The binder covered a largely helical face of bacterial glycerol-3-phosphate cytidylyltransferase, where a hydrophobic patch of valine, leucine and tryptophan lay among charged side chains, a pair of tyrosines and a loop methionine.

Target sequence: MKKILTFGVYDYFHIGHLRLFKQCKQYADYLIVAVQDGAYIRKYKPDARIMYSTSERIEILNSIREVDKVVVYQMVSVEELEKIDFDILALGEDHRGGRFDLVEQWCQTHGKDVVRLKRTPGICSSEIKKELSKMD

Starting minibinder, 86 residues: DKERKRLVKEFSKVYNKAIKRLESIKKKYADNPKLLEAVESFMKYARILMLVVKSDYPADEIKKAIKTLEKQFKMFLKKHGFSVNQ

This is the structural model for those sequences.
């Protein structure tokens, strides 16, 4: 059984997130979603606006048919990848440079495949939050 | 910020020791293509890690990266039959 892993904050869950999960299921039967720890985000990005707690985001993700397992991570890194049993790493179009190059290189040297996912144009959690803040 | 800069210097020392040892291995075992491929792959990984540590890692993550690189290099040396104390 092949296992695919993808990372994200997944705040304000939307159709773009679901479409990414459906793409993942085209590559594997088992989808692991790693959700970013809210406390970690606030510690290193104090201006970040995270609407749902980590536990609330986990609850939402566990209700999605395509999601087989939810895990929590702090920062995309080899250390986090080593804790997770997966065969395929799914990276978005914006997951480029820096630490993403590092984990991609690690996958290639450890028998893991890397695939790229297309995002739904014009839909993202940060834009939704931005539009909501204008209503105040 | 001063603590982060100190940790980057500490990471750089660990990185430089590893690269120096790997360059020596590369020269000594130049006629072993399987080993050279493994050495080059590790050096590429370490180079990317150094760049990311300098530009992007917060202090707490640099502390973890120091320990991880030391462990990864020791494991690499053991896997290929080299002493971890050199």
């Amino acid at each position: 059984m092949k296992k695919i892993l993808t990372f994200g904050v997944y705040d304000y869950f939307h159709i773009g997130h679901l479409r990414l999960f459906k793409q993942c299921k085209q590559y594997a039967d088992y989808l692991i979603v790693a959700v970013q720890d809210g406390a970690y985000i606030r510690k290193y990005k104090p201006d970040a606006r995270i609407m749902y707690s980590t536990s609330e985001r986990i609850e939402i993700l566990n209700s999605i048919r395509e999601v087989d397992k939810v895990v929590v991570y702090q920062m995309v890194s080899v250390e986090e990848l080593e804790k997770i049993d997966f065969d395929i790493l799914a990276l978005g179009e914006d997951h480029r440079g820096g630490r993403f190059d590092l984990v991609e290189q690690w996958c290639q040297t450890h028998g893991k495949d890397v695939v790229r996912l297309k995002r739904t144009p014009g839909i993202c959690s940060s834009e939704i939050k931005k539009e909501l803040s204008k209503m105040d | 910020d001063k603590e982060r800069k100190r940790l980057v210097k500490e990471f750089s020392k660990v990185y430089n020791k590893a690269i120096k040892r790997l360059e020596s291995i590369k020269k000594k075992y130049a006629d072993n293509p399987k080993l050279l491929e493994a050495v080059e792959s590790f050096m590429k990984y370490a180079r990317i890690l150094m760049l990311v540590v300098k530009s992007d890692y917060p202090a707490d993550e640099i502390k973890k990266a120091i320990k991880t690189l030391e462990k990864q290099f020791k494991m690499f040396l053991k896997k290929h039959g080299f002493s971890v104390n050199q």

At the start, the binder's helix 2 laid Y45, I48 and L49 around target L102. The following loop reached target M75 and Y44, and helix 3 made polar contacts with target Y40, K43 and E79. All structures and binding effects here are computed estimates that would need to be confirmed by experiment.

## Step 1: Y45→F and K71→R

For binding to the target, Y45→F with K71→R was predicted to be beneficial. In helix 2, F45 kept the tyrosine's place against target V78, L102 and W106, without a hydroxyl to accommodate. In helix 3, R71 formed a salt bridge to target E82, where lysine had found no steady partner. Binder Q72 also gained a hydrogen bond to E82, and binder T68 shifted from target E79 to V78. Either mutation could have supplied the gain, and both were carried forward.

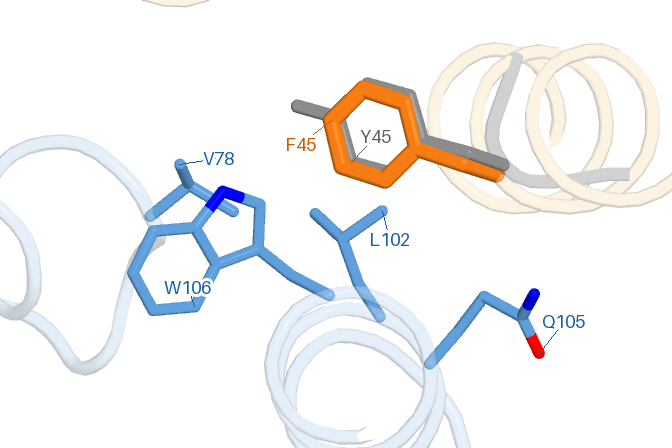
Y45→F beside target V78, L102, Q105 and W106, with the old side chain gray, the new one orange and target residues blue. Each close-up shows one of several predicted models, with close polar atoms joined by dashes; the description keeps to bonds found in a majority of the models.

## Step 2: S41→T

With S41→T, the binder was predicted to hold the target more loosely. This helix 2 position kept its backbone hydrogen bond to target Q105 and added contact with target T109, so the contacts did not explain the loss. Threonine's branching near the backbone may have suited the helix poorly. Serine stayed.

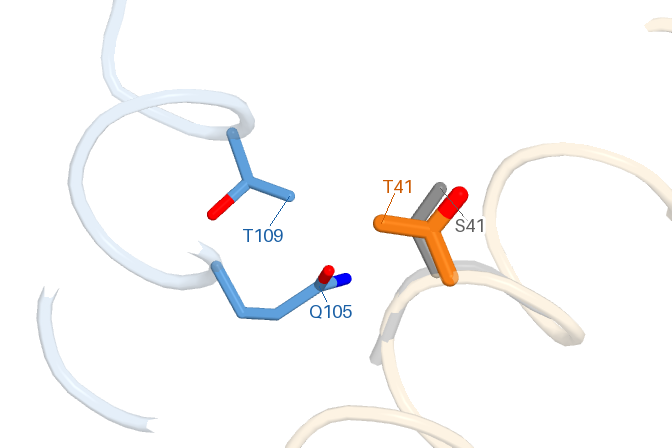
S41→T with target Q105 and T109.

## Step 3: D56→Q

The D56→Q variant brought no predicted gain or loss. At the end of helix 2, aspartate had formed a salt bridge with target R99, whereas glutamine only grazed G98 and R99. That charge pair apparently contributed little net binding, perhaps because water competed for it. D56 was retained.

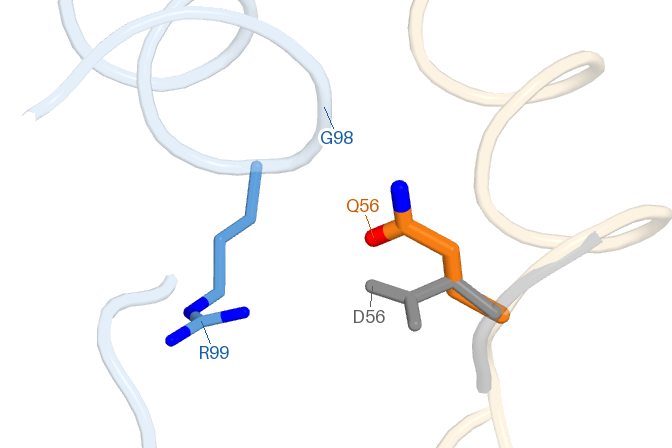
D56→Q near target G98 and R99.

## Step 4: V52→L

The computed verdict on V52→L was improved binding. In the best design so far, this helix 2 valine had touched only target G98, while leucine reached R99 and L102 as well. The longer side chain probably filled space at the edge of the hydrophobic patch. Binder Y57 also met target R99, and binder T68 recovered its contact and hydrogen bond with target E79. L52 was carried forward.

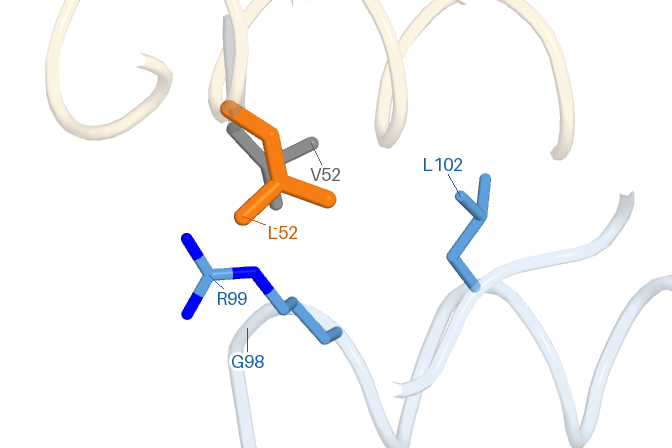
V52→L with target G98, R99 and L102.

## Step 5: S41→T and K44→T

As a variant of the best design so far, S41→T with K44→T was a much weaker predicted binder. Both helix 2 threonines still met target Q105, and T41 again touched target T109. Binder K64 gained a hydrogen bond to target Q74, but binder I48 and T68 lost their packing against target D101 and E79, respectively. Two branched residues a turn apart may have strained the helix. Neither was kept.

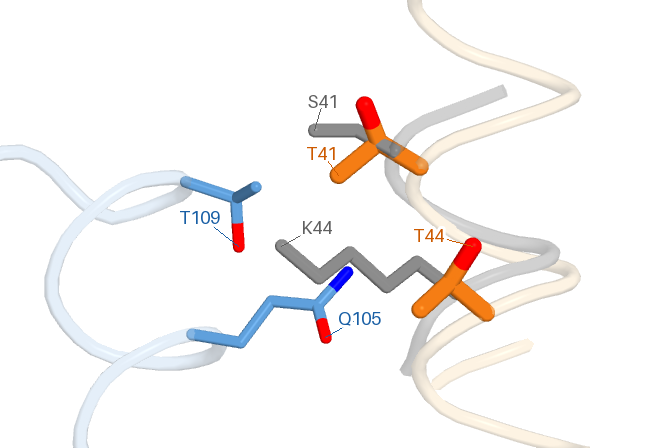
S41→T and K44→T beside target Q105 and T109.

## Step 6: E61→L

Under E61→L, predicted affinity moved sharply downward. The helix 3 glutamate had hydrogen-bonded to target Y40 and rested against M75; leucine made no lasting contact. Binder L52 and D56 also lost target R99, and binder Y57 lost target M75. New polar links from binder S41 to target T109 and binder R71 to target E79 did not compensate. E61, which seemed to steady this end of the interface, stayed.

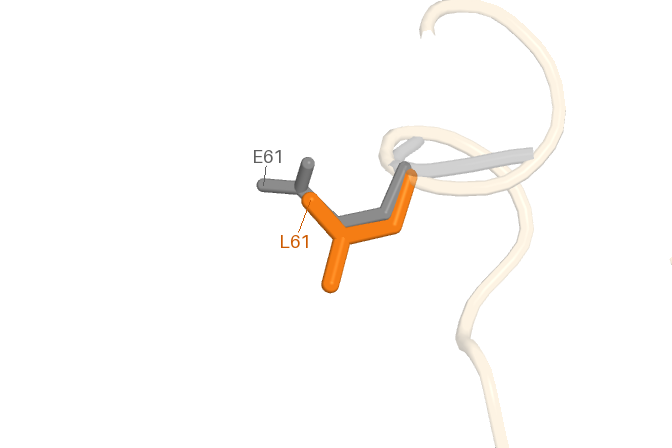
E61→L, with the old binder laid onto the new pose and no target residue close enough to draw.

## Step 7: S41→D and Y57→K

For modelled binding, S41→D with Y57→K was strongly detrimental. The variant could not be placed reliably on the target, so its contacts were unknown. Previously, the backbone of binder S41 had bonded to target Q105, and the loop residue Y57 had leaned on target M75 and R99. Lysine might have been repelled by that arginine, and aspartate is often unfavorable within a helix, but the effects were not separated. Both were dropped.

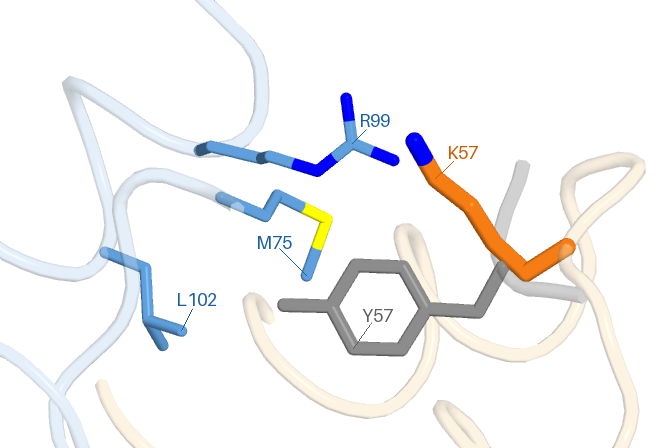
Y57→K laid onto the earlier design's pose, with target M75, R99 and L102.

## Step 8: L49→Y

With L49→Y, the binder was expected to hold the target more tightly. Tyrosine preserved this helix 2 position's contact with target L102 and added a hydrogen bond to E79. A ring tipped with a hydroxyl plausibly suited the boundary between nonpolar and acidic surface. Binder Q72 gained contact with target V78, while binder Y57 let go of target R99. Y49 was carried forward.

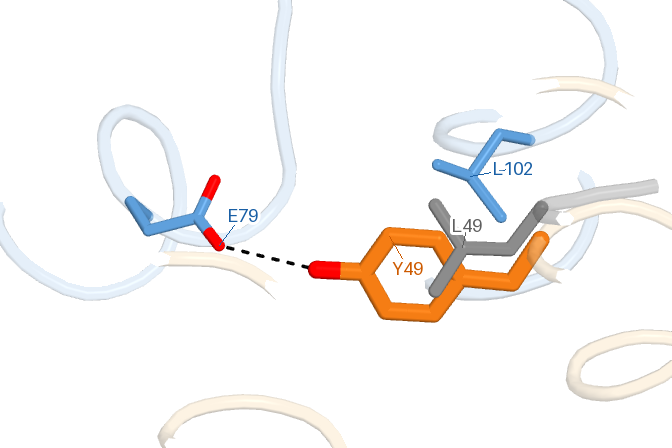
L49→Y with target E79 and L102.

## Step 9: L22→A and F45→Y

The variant with L22→A and F45→Y was one to drop, with far worse predicted binding. Position 22 in helix 1 had no steady target contact either way, though alanine may have weakened the binder's own packing. Y45 kept target V78, L102 and W106 and added Q105. However, binder S41 lost its backbone bond to Q105, and binder T68 and Q72 came away from target V78. The restored hydroxyl could have disturbed the patch, but its share was unresolved.

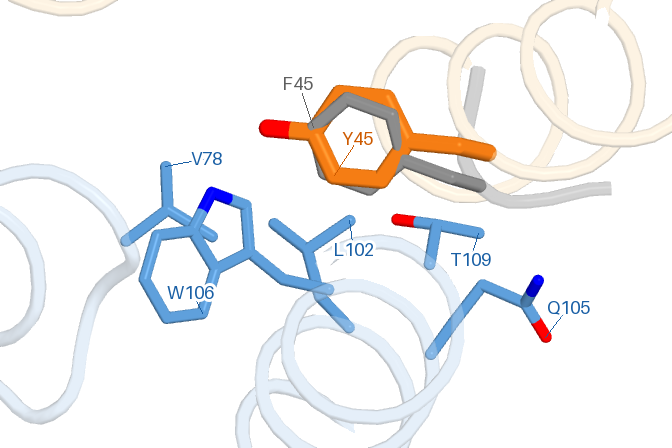
F45→Y among target V78, L102, Q105, W106 and T109.

## Step 10: L51→K, K54→E and S55→T

The verdict on L51→K, K54→E and S55→T together was improved predicted binding. None of these helix 2 positions engaged the target steadily before or after, and the only addition was a hydrogen bond from binder S41 to target T109. The benefit was presumably indirect, perhaps through a helix-stabilizing charge pair between binder K51 and E54. All three were carried forward as a group.

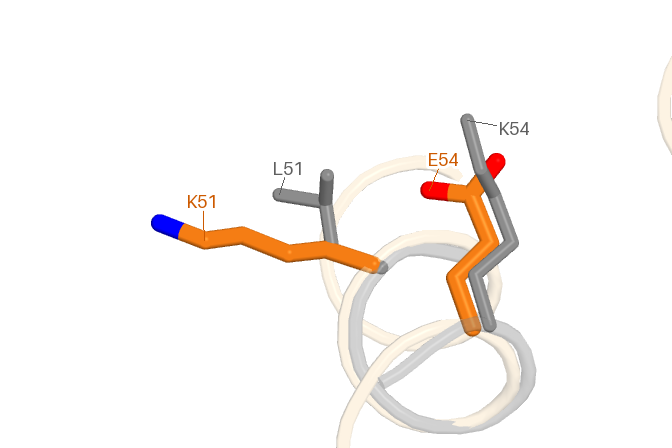
L51→K and K54→E, with no target residue near enough to draw.

## Step 11: E61→H

Compared with the best design so far, E61→H gave a weaker predicted binder. Histidine still lay against target M75 but lost the hydrogen bond to Y40. It also removed a negative charge from near target E79, which suggested that the bond mattered more than relief from that repulsion. E61 was retained.

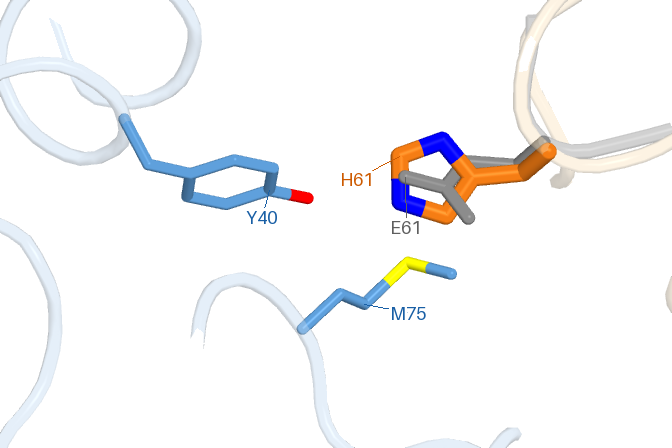
E61→H with target Y40 and M75.

## Step 12: R71→M and Q72→V

Under R71→M and Q72→V, computed affinity fell steeply. In helix 3, methionine touched target E82 but could not replace the salt bridge. Valine only brushed target V78, W106 and H110, giving up glutamine's hydrogen bonds to E82, W106 and H110. Farther along, binder D60, E61 and K64 lost their links to target K43, Y40 and E79, although binder F45 gained target Q105. Helix 3 appeared to have loosened its hold, and neither mutation was kept.

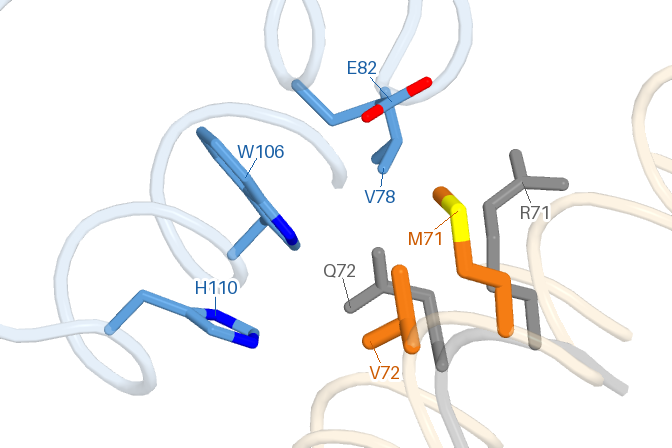
R71→M and Q72→V with target V78, E82, W106 and H110.

## Step 13: F42→I

For binding to the target, F42→I was predicted to be neutral. Both side chains only skimmed target T109 from helix 2, so the aromatic ring probably offered the interface little that isoleucine could not. F42 stayed.

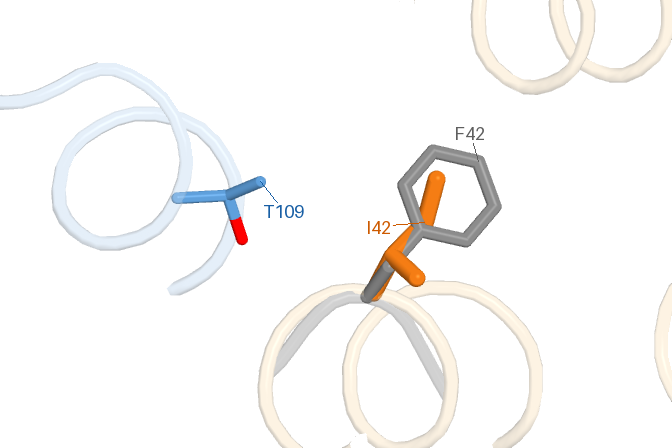
F42→I near target T109.

## Step 14: E61→M, A65→R and Q72→Y

With E61→M, A65→R and Q72→Y in helix 3, modelled binding was far looser. M61 lay against target Y40, Y44 and M75 without the bond to Y40. R65 formed a salt bridge to target E79, which alanine had hardly reached. Y72 bonded to target E82 and W106 but lost H110 and V78. Binder S41 and T68 also lost target T109 and V78, respectively. The new contacts apparently could not replace the old, though no single mutation could be blamed. All were dropped.

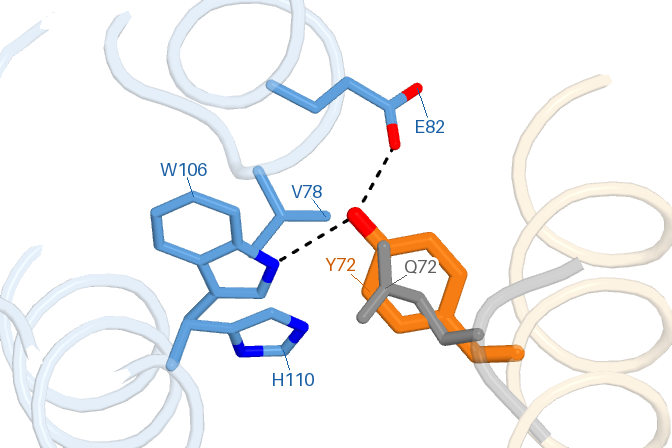
Q72→Y with target V78, E82, W106 and H110.

## Step 15: S41→R

The S41→R variant neither gained nor lost predicted affinity. Arginine kept the backbone hydrogen bond to target Q105 while giving up serine's side-chain bonds to Q105 and T109. Those bonds therefore seemed dispensable, at least with a flexible, helix-friendly replacement. S41 was retained.

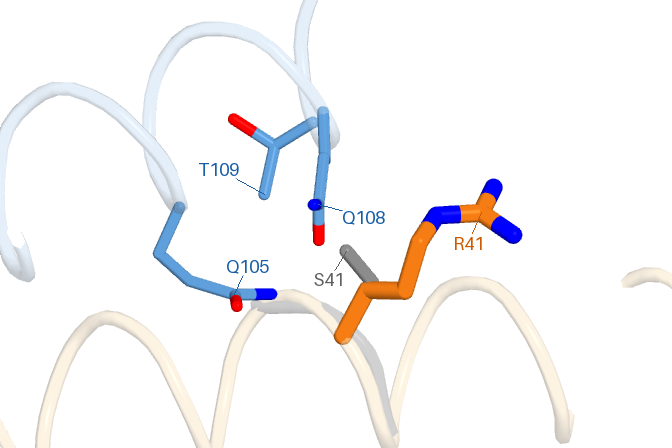
S41→R beside target Q105, Q108 and T109.

## Step 16: S41→L, Y49→S and P58→T

The computed verdict on S41→L, Y49→S and P58→T was greatly reduced binding. The binder adopted a different pose, with L41 against target Y12, M51, K129 and L132. S49 had none of tyrosine's contacts with target E79 and L102, and T58 in the loop lost proline's contact with target Y44. Removing those supports while adding a hydrophobic residue may have favored the move. None was carried forward.

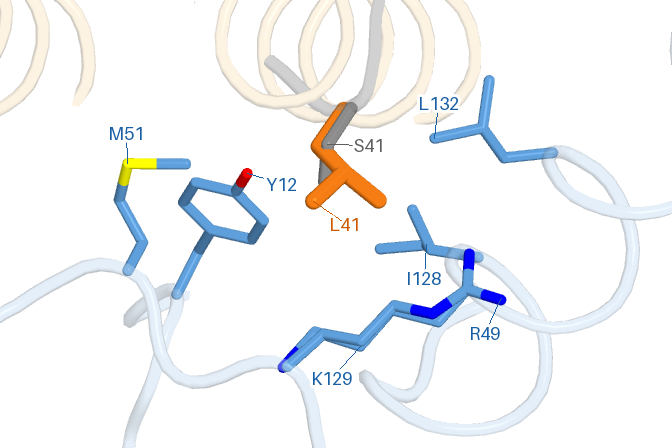
S41→L, with the old binder laid onto the new pose, among target Y12, R49, M51, I128, K129 and L132.

## Step 17: T68→S

As a variant of the best design so far, T68→S was predicted to be a weaker binder. The helix 3 threonine had nestled against target V78 and E79 and hydrogen-bonded to E79; serine bonded to E82 instead. Binder E61 and Q72 lost their bonds to target Y40 and E82, although binder Y49 and Y57 gained packing against target E79 and R99. Threonine's methyl group probably helped seat the helix, and T68 stayed.

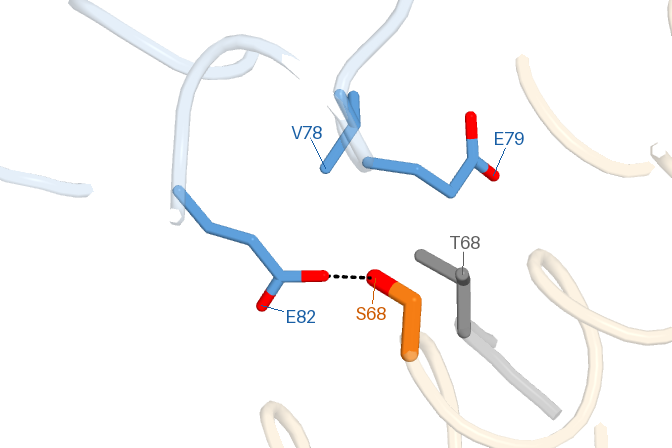
T68→S with target V78, E79 and E82.

## Step 18: Q72→H

Under Q72→H, expected affinity was essentially unchanged. Histidine kept the contact with target V78 and the hydrogen bonds to E82 and H110. It lost the bond to target W106 but set its ring against W106 and H110, apparently an even exchange. Q72 was retained.

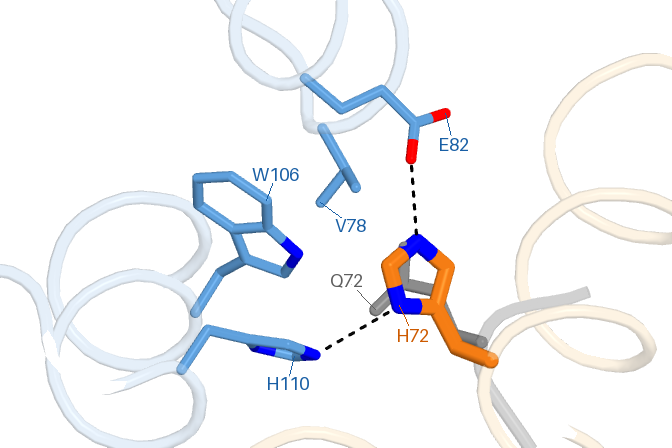
Q72→H among target V78, E82, W106 and H110.

## Step 19: T68→H

For predicted binding, T68→H was strongly detrimental. Histidine still touched target V78 and E79, but its hydrogen bond went to E82, and binder S41 lost its bond to target T109. Both smaller and larger replacements had now given up the bond to target E79, suggesting a site closely matched to threonine's shape. T68 was kept.

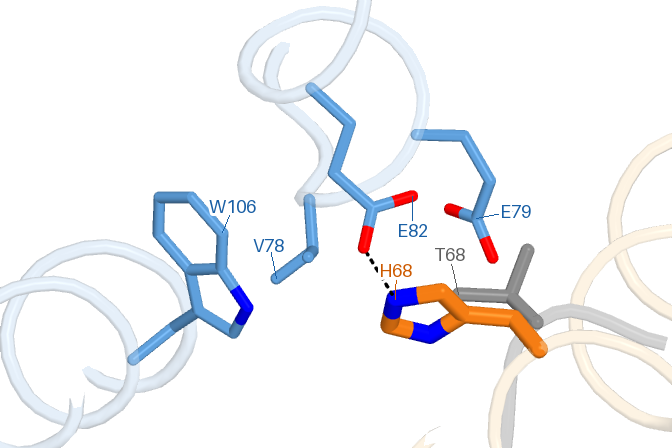
T68→H with target V78, E79, E82 and W106.

## What the predictions favored

The best design overall came from step 10 and carried Y45→F, L49→Y, L51→K, V52→L, K54→E, S55→T and K71→R. It was predicted to bind far better than the start, with a confidently modelled interface.

Final sequence: DKERKRLVKEFSKVYNKAIKRLESIKKKYADNPKLLEAVESFMKFARIYMKLVETDYPADEIKKAIKTLERQFKMFLKKHGFSVNQ

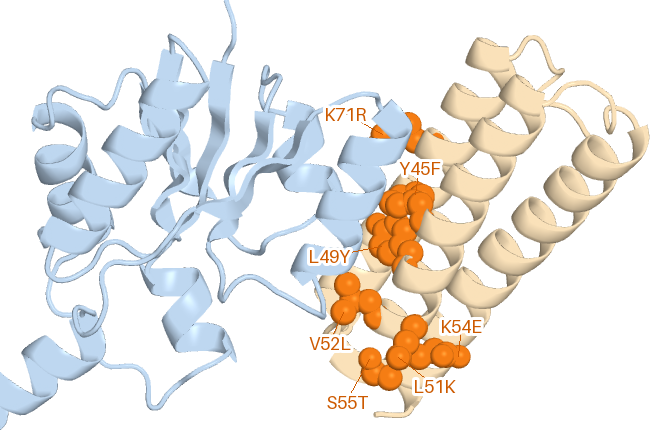
The final complex, with the target pale blue, the binder pale orange and side chains that differ from the start as orange spheres.

On the binder's helix 2, the predictions favored a hydrophobic ridge of F45, I48, Y49 and L52 over the target's V78, L102 and W106 patch. Single mutations supported leucine's reach at 52 and a tyrosine at 49 that could also bond to target E79. Phenylalanine at 45 was supported only in combination, as were arginine at 71 and the polar K51, E54 and T55 away from the interface.

On helix 3, they favored well-fitted polar side chains: glutamate at 61 for target Y40, threonine at 68 for target V78 and E79, arginine at 71 for target E82, and glutamine or histidine at 72 for target E82, W106 and H110. In the binder's loop, Y57 and P58 covered target M75 and Y44.

The binder tolerated arginine at 41, isoleucine at 42 and glutamine at 56. The predictions disfavored threonine at 41, replacements at 61 that lost the bond to target Y40, serine or histidine at 68, and nonpolar residues at 71 and 72 together. Added contact tended to help when it extended the hydrophobic ridge and left helix 3's hydrogen bonds intact.